Designing a nanobody against a cyanovirin-N domain protein

How does a binder cover a surface where greasy side chains lie among polar groups that need hydrogen-bond partners? This is the problem posed by a site on a cyanovirin-N domain-containing protein from Marasmiineae, whose strands display leucine, isoleucine and valine beside glutamines and accessible backbone.

Target sequence: MKSTTTLLASILAFAVGAAVGDNCNVPLIYCGHSLIAKGKYQPQIDQCLFDNNHPTLDNGQSVLFGCIGGTNGVIQFLQDCGTGRCMDNGNGKNDTCF

Starting nanobody (VHH): EVQLVESGGGLVQPGGSLRLSCAASGGTSRNYVMGWFRQAPGKEREFVAAINVNSGSPAYADSVKGRFTISADNSKNTAYLQMNSLKPEDTAVYYCAKISVETGWDWGQGTLVTVSS

Predicted structure:
Amino acid sequence: MKSTTTLLASILAFAVGAAVGDNCNVPLIYCGHSLIAKGKYQPQIDQCLFDNNHPTLDNGQSVLFGCIGGTNGVIQFLQDCGTGRCMDNGNGKNDTCF
Amino acid sequence: EVQLVESGGGLVQPGGSLRLSCAASGGTSRNYVMGWFRQAPGKEREFVAAINVNSGSPAYADSVKGRFTISADNSKNTAYLQMNSLKPEDTAVYYCAKISVETGWDWGQGTLVTVSS
Repeated sequence: MKSTTTLLASILAFAVGAAVGDNCNVPLIYCGHSLIAKGKYQPQIDQCLFDNNHPTLDNGQSVLFGCIGGTNGVIQFLQDCGTGRCMDNGNGKNDTCF
Repeated sequence: EVQLVESGGGLVQPGGSLRLSCAASGGTSRNYVMGWFRQAPGKEREFVAAINVNSGSPAYADSVKGRFTISADNSKNTAYLQMNSLKPEDTAVYYCAKISVETGWDWGQGTLVTVSS
């Protein structure tokens, strides 16, 4: 049968850092690069872009994401600013396209 | 300005179903996120579900996966939350939220859902 004995330690155990780094702050909007600087968000960014059928150019660094929250830092795709056009406006402020 | 109008809350027995609606008006972005959050008495507001209205990509809290379904009708600027297999612990005020780059986060006034016999 399937490897059910690894249930506790399987790939779906989220031990792969699903709860990585600092959680983003609800209700803020972040550039991808701001999230990456904040914590290990690259896997979440990649998954979010895939789920929205969006290209992964520059690893999503110039995409705006909404911090939806939760202890796992759930994010959602909002807008692609275009490479190099997403500005980190500092702590406590929404990031923006320019 | 963005306005969000929630409807569909009420009293339902355990195992029952409700459908919440959130109609958004105002704003000009065609690419935004609609979401649902809830707050039970004595607890912090928590994420329930969200959907990118352009792509249709949903996200759910683990506690509601398989029971709740979020959807959107862009022609009506409306998001829906279909809540099935309701439990007493789903009792809360449910808040609609709209997230856009133009206005940031906008919140509705909330609709009460009570699950009890």

All structures here are computed, and each outcome is inferred from a model's scoring of the interface, not measured. Residues are numbered sequentially along each chain, not by an antibody scheme.

In the starting model, binder Val33 in CDR1 rests on target Gln76 and Leu78. Framework Phe37 and Phe47 cover target Ile68, with Phe47 also reaching Val74. In CDR2, binder Asn52 hydrogen-bonds to the backbone of target Phe77, Ser55 to the target's own Asn52, and the Ser57 backbone to target Gln76. From CDR3, Ile99 and Val101 meet target Leu78 and its neighbours, while Trp105 lies against the target loop containing Pro27. Each candidate is made by mutating the current lead, the best binder so far.

1. The combination p.Asn31Leu, p.Ile51Leu and p.Ser100Phe is inferior to the starting design by the score. All three original residues are peripheral: Asn31 grazes target Leu78, Ile51 grazes Gln76, and Ser100 grazes Ile29 and Leu78. The model cannot place this candidate reliably, so there are no new contacts to interpret, and no single mutation can be blamed.

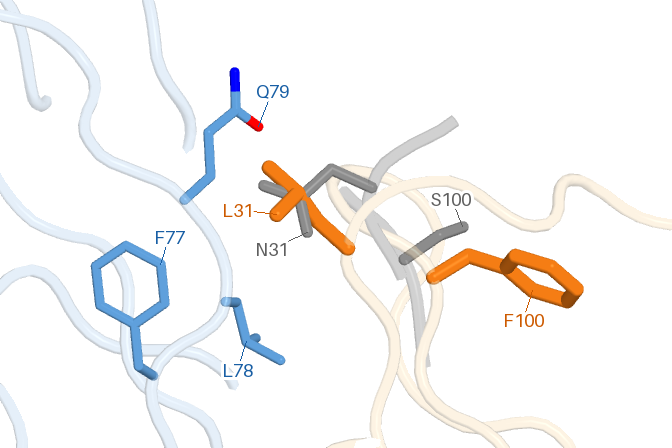
Mutations p.Asn31Leu and p.Ser100Phe, with old side chains in gray, new ones in orange, and target Phe77, Leu78 and Gln79 in blue. These views use one predicted model apiece and draw its polar contacts as dashes; only those that persist from model to model count as bonds in the text.

2. With p.Asn52Tyr in CDR2, the nanobody is predicted to bind far more weakly. Binder Asn52 hydrogen-bonds to the backbone of target Phe77, and a long aromatic side chain probably cannot put a polar group in the same place. The resulting binding geometry is uncertain.

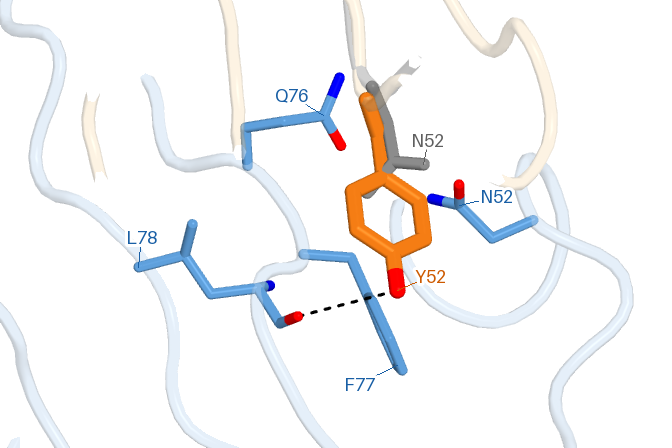
Binder p.Asn52Tyr beside target Asn52, Gln76, Phe77 and Leu78.

3. At the same position, p.Asn52Gly gives a predicted loss, though a smaller one than tyrosine. Glycine has no side chain to offer the target Phe77 backbone, and no dependable complex emerges. Since both enlarging and removing the side chain hurt, the hydrogen bond itself seems to matter.

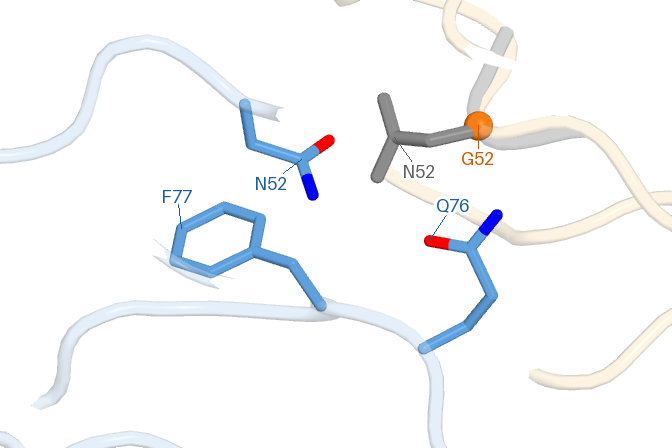
Binder p.Asn52Gly, overlaid on the earlier pose, with target Asn52, Gln76 and Phe77.

4. Three CDR3 mutations, p.Ile99Val, p.Ser100Asn and p.Gly104Ser, have a strongly negative predicted effect. In the current lead, Ile99 sits against target Ile29 and Leu78, while Ser100 and Gly104 only skim the surface. Valine may cover that hydrophobic patch less well, and replacing glycine may restrict the loop. These effects cannot be separated, and the new arrangement is unresolved.

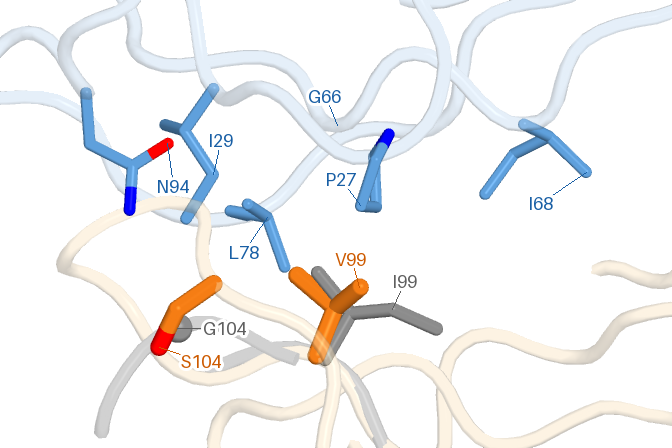
Mutations p.Ile99Val and p.Gly104Ser, overlaid on the earlier pose, with target Pro27, Ile29, Leu78 and Asn94.

5. The CDR1 mutation p.Val33Tyr is far inferior by the score. Valine presents a compact nonpolar surface to target Gln76 and Leu78. Tyrosine is plausibly too large for that space, although the model offers no trustworthy placement in which to check.

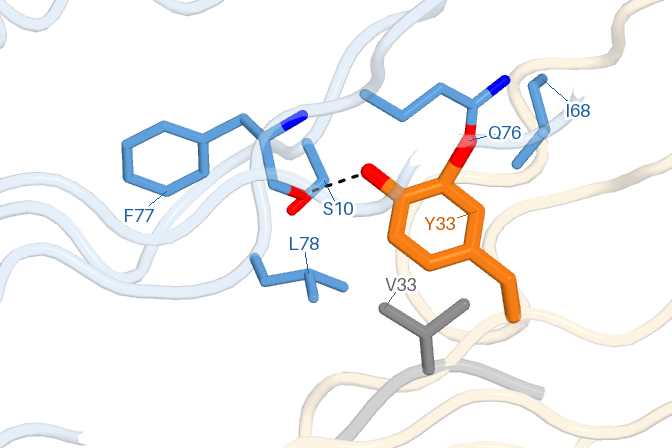
Mutation p.Val33Tyr with target Ile68, Gln76, Phe77 and Leu78.

6. A large predicted loss follows p.Ile99His. Isoleucine matches the aliphatic side chains of target Ile29 and Leu78, whereas histidine brings a flat, polar ring whose nitrogens need partners. That mismatch is a likely cause, but the histidine's contacts cannot be established.

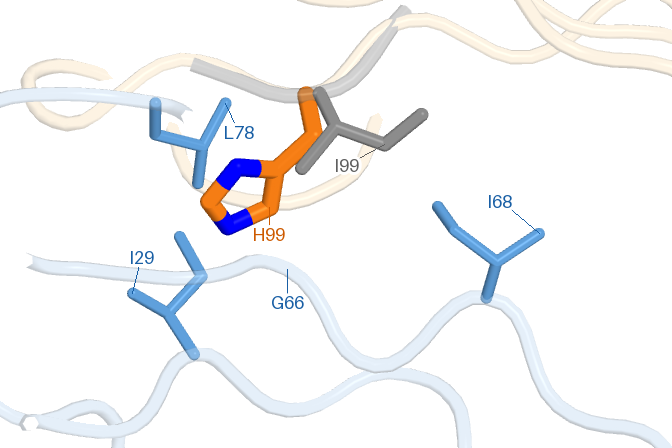
Mutation p.Ile99His, overlaid on the earlier pose, with target Ile29, Gly66, Ile68 and Leu78.

7. A candidate carrying p.Asn31Pro, p.Ser55Tyr and p.Ala59Ile is predicted to bind more weakly. Before the change, Ser55 touches and hydrogen-bonds to target Asn52, Asn31 brushes target Leu78, and Ala59 brushes target Val74 and Gln76. Afterwards the complex is poorly defined. Losing the serine's bond or stiffening CDR1 could be responsible, but no mutation is tested alone.

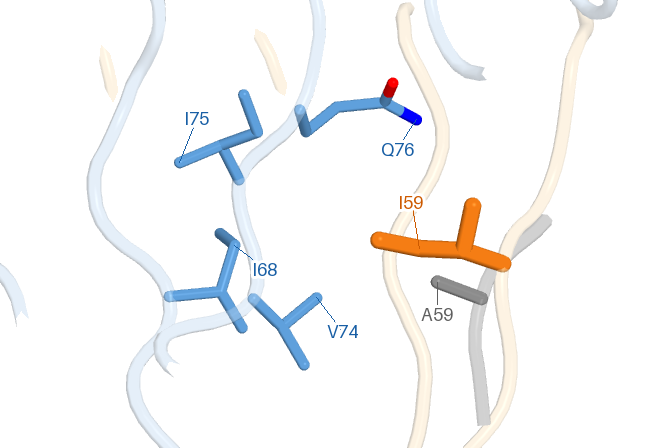
Mutation p.Ala59Ile with target Ile68, Val74, Ile75 and Gln76.

8. For p.Val33Asp, the predicted effect is strongly negative. Valine's contacts with target Gln76 and Leu78 give way to an uncertain interface. Aspartate is close to valine in size, so the likelier problem here is the cost of burying a charge beside a leucine. The starting design remains the current lead.

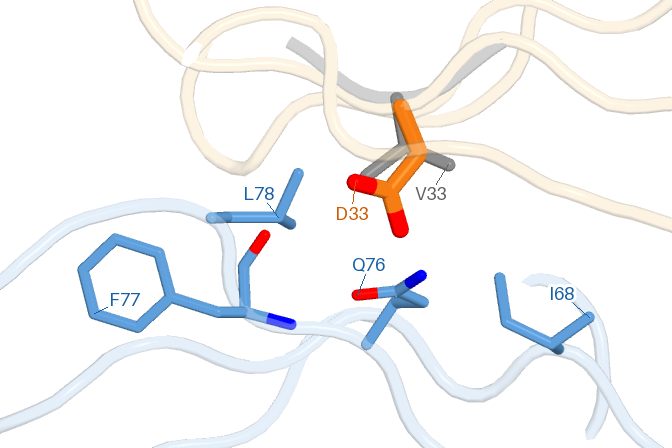
Mutation p.Val33Asp, overlaid on the earlier pose, with target Ile68, Gln76, Phe77 and Leu78.

9. Together, p.Val33Ile, p.Ser100Thr and p.Trp105Phe produce a large predicted gain. Ile33 keeps the contacts with target Gln76 and Leu78, and Thr100 stays marginal. Trp105 lay against target Val26, Pro27, Cys67 and Ile68 and hydrogen-bonded to the Pro27 backbone; Phe105 meets only Pro27 and Leu28. Elsewhere, binder Asn52 settles against target Gln76, and Ile99 loses its packing with target Leu78. Isoleucine may fill its space better, or the smaller ring may let the binder seat differently, but the contacts do not clearly explain the gain. All three mutations pass into the new current lead.

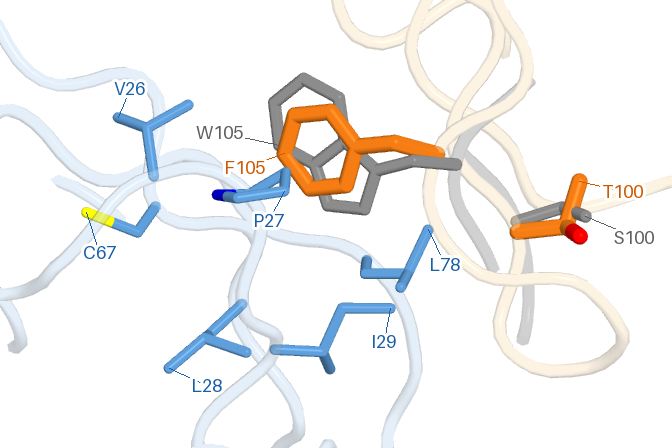
Mutations p.Trp105Phe and p.Ser100Thr, with the old binder overlaid on the new pose, near target Val26, Pro27, Leu28, Ile29, Cys67 and Leu78.

10. Adding p.Ile33Lys, p.Ser57Phe and p.Val101Met makes a candidate that is far inferior by the score. Each replaces an interface residue: Ile33 lies on target Gln76 and Leu78, Ser57 meets target Asp51 and bonds through its backbone to Gln76, and Val101 contacts target Leu64, Leu78 and Gln79. No convincing complex is found. A charge penalty at 33 would echo the aspartate result, though the other two changes may contribute.

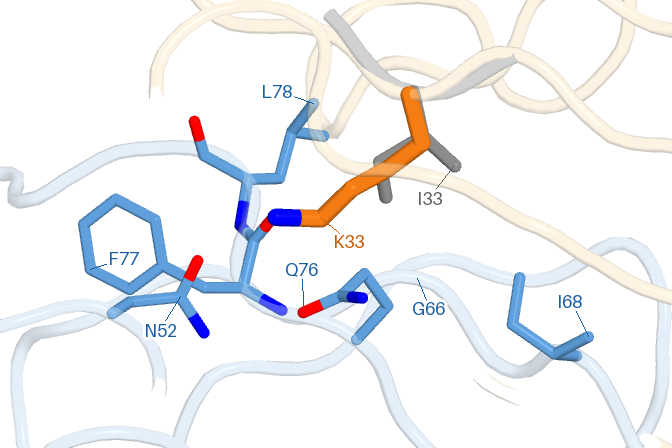
Mutation p.Ile33Lys, overlaid on the earlier pose, with target Ile68, Gln76, Phe77 and Leu78.

11. With p.Val53Gly in CDR2, the binder is predicted to bind more tightly. Neither residue makes a persistent contact with the target, but binder Asn31 gains a hydrogen bond to target Gln79. The effect is presumably indirect, with glycine perhaps letting the neighbouring loops adjust. This candidate becomes the current lead.

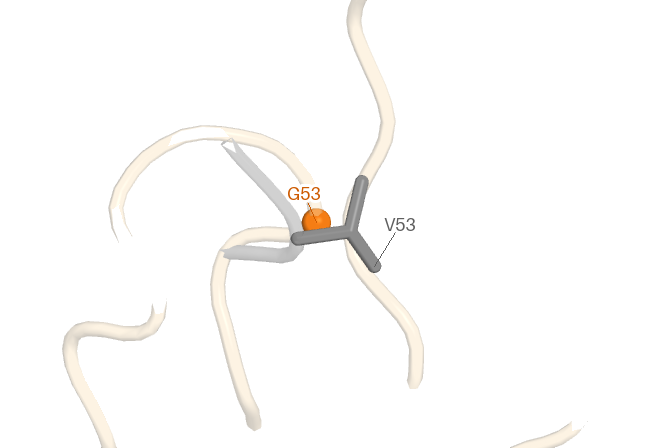
Mutation p.Val53Gly, with no target residue near enough to be drawn.

12. The single mutation p.Ala59Val is far superior by the score. Alanine scarcely reaches target Val74 and Gln76, whereas valine packs against Val74, a hydrophobic pairing that probably explains the gain. Binder Phe105 meanwhile loses its contact with target Leu28. The similar isoleucine appeared at 59 in the inferior candidate 7, where it may have been too large or been outweighed by the accompanying mutations. Val59 is carried forward.

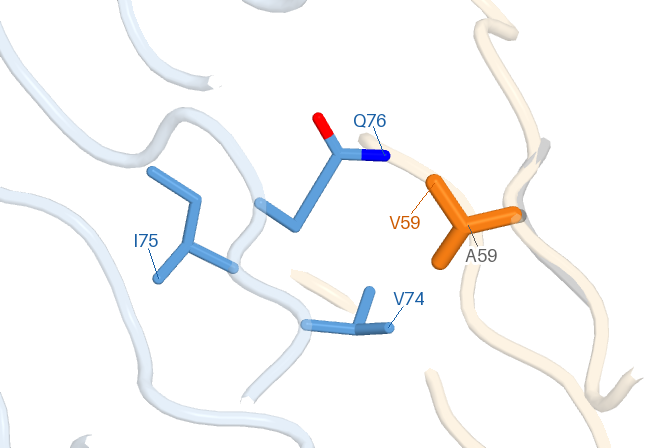
Mutation p.Ala59Val with target Val74, Ile75 and Gln76.

13. Introducing p.Asn52Leu causes a large predicted loss. Binder Asn52 lies against target Gln76 and bonds to the Phe77 backbone; leucine touches Phe77, but its side chain cannot hydrogen-bond. Binder Asn31 also loses its bond and packing with target Gln79, and Ser55 its bond to target Asn52. Because leucine is roughly asparagine's size, this result, alongside tyrosine and glycine, suggests that the amide anchors a wider polar network.

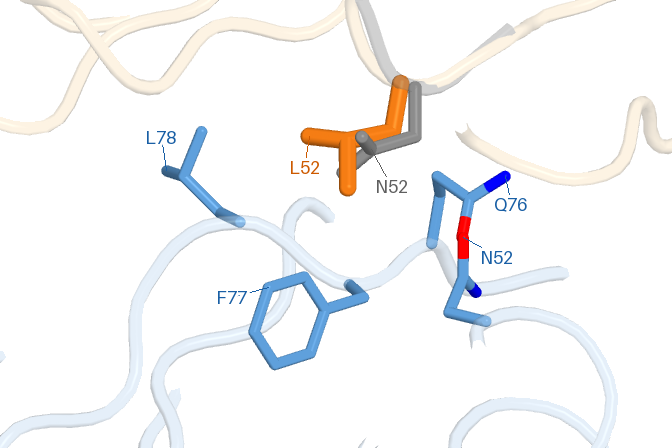
Binder p.Asn52Leu with target Asn52, Gln76, Phe77 and Leu78.

14. In CDR3, p.Val101Ile is essentially neutral by the score. Isoleucine retains valine's contacts with target Leu78 and Gln79 but gives up Leu64, while binder Phe105 regains target Leu28. These shifts may offset each other, and the current lead keeps Val101.

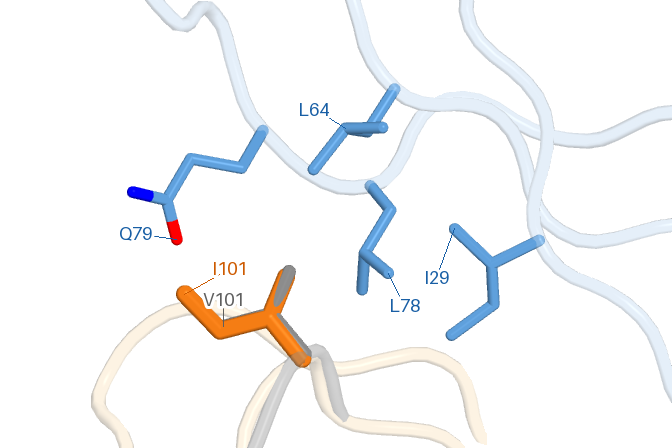
Mutation p.Val101Ile with target Ile29, Leu64, Leu78 and Gln79.

15. The predicted effect of p.Val101Leu is negative. Leucine keeps the contact with target Leu64 but loses Leu78 and Gln79. Valine and isoleucine both branch at the beta carbon, while leucine branches one carbon farther out, so bulk near the backbone appears to suit this spot.

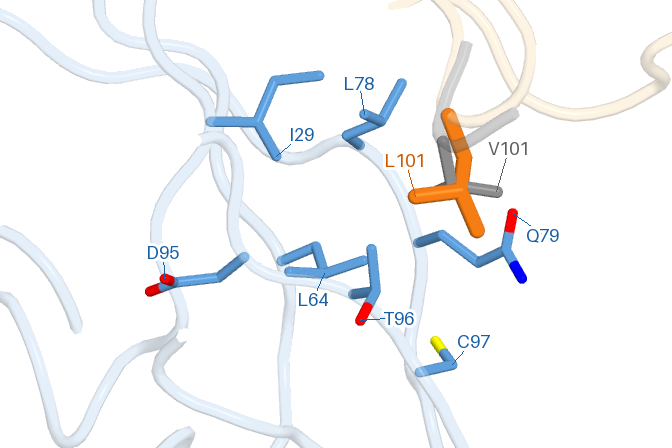
Mutation p.Val101Leu with target residues including Ile29, Leu64, Leu78 and Gln79.

16. A candidate with p.Ile51Asn is predicted to bind much more weakly. Both residues only graze target Gln76, and binder Phe105 even regains target Leu28, so the contacts do not account for the loss. This position usually points into a nanobody's own core, where a polar side chain could disturb the support for CDR2.

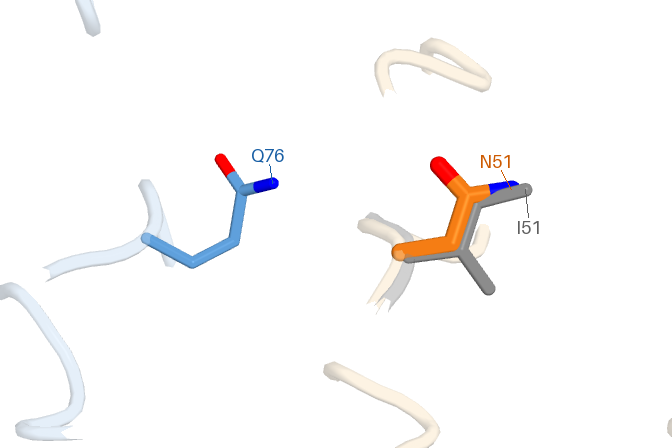
Mutation p.Ile51Asn with target Gln76.

17. In CDR1, p.Ile33Trp brings a large predicted loss. In the current lead, Ile33 nestles against target Gln76, Phe77 and Leu78; with tryptophan, the model finds no reliable way to seat the binder. As with tyrosine, the ring system probably exceeds the available room.

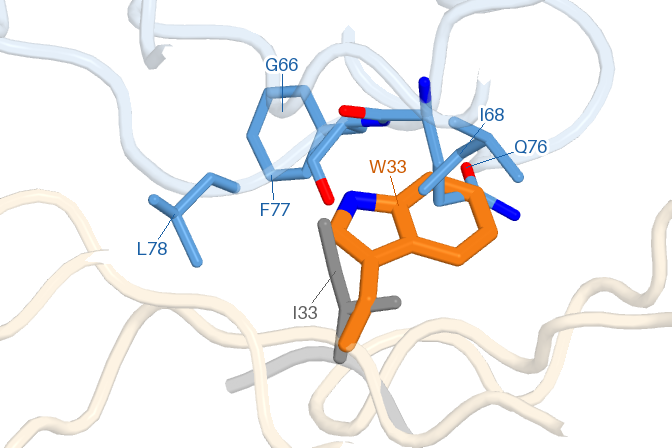
Mutation p.Ile33Trp, overlaid on the earlier pose, with target Ile68, Gln76, Phe77 and Leu78.

The best design overall is candidate 12, which carries p.Val33Ile, p.Val53Gly, p.Ala59Val, p.Ser100Thr and p.Trp105Phe. It is far superior to the start by the score, and its interface is modelled with confidence.

Final sequence: EVQLVESGGGLVQPGGSLRLSCAASGGTSRNYIMGWFRQAPGKEREFVAAINGNSGSPVYADSVKGRFTISADNSKNTAYLQMNSLKPEDTAVYYCAKITVETGFDWGQGTLVTVSS

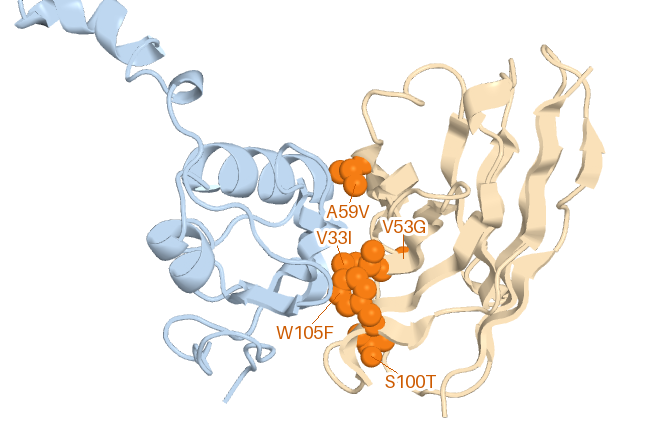
The whole final complex, with the target in pale blue, the binder in pale orange, and side chains that differ from the start as orange spheres.

For this target, the predictions favor compact aliphatic side chains along the strand running from target Val74 to Gln79. On the binder, that means valine at 59 against target Val74, isoleucine at 33 over target Gln76 to Leu78, and valine or isoleucine at 101 against target Leu78 and Gln79. The best model also keeps Ile99 on target Ile29, and Phe37, Phe47 and Ala50 around target Ile68, although those last three are never varied. Binder Phe105 covers target Pro27, but its contribution cannot be separated from those of Ile33 and Thr100.

Among polar contacts, the predictions most clearly favor binder Asn52, whose amide bonds to the backbone of target Phe77. Hydrogen bonds from binder Ser55, the Ser57 backbone and Asn31 to target Asn52, Gln76 and Gln79, respectively, accompany it. Behind the interface, glycine is preferred to valine at 53, and isoleucine to asparagine at 51.

The predictions disfavor large aromatic or charged residues at binder position 33, replacement of binder Asn52, histidine at 99 and leucine at 101. Added hydrophobic bulk appears to help only where it fits the available space and leaves the hydrogen bonds intact.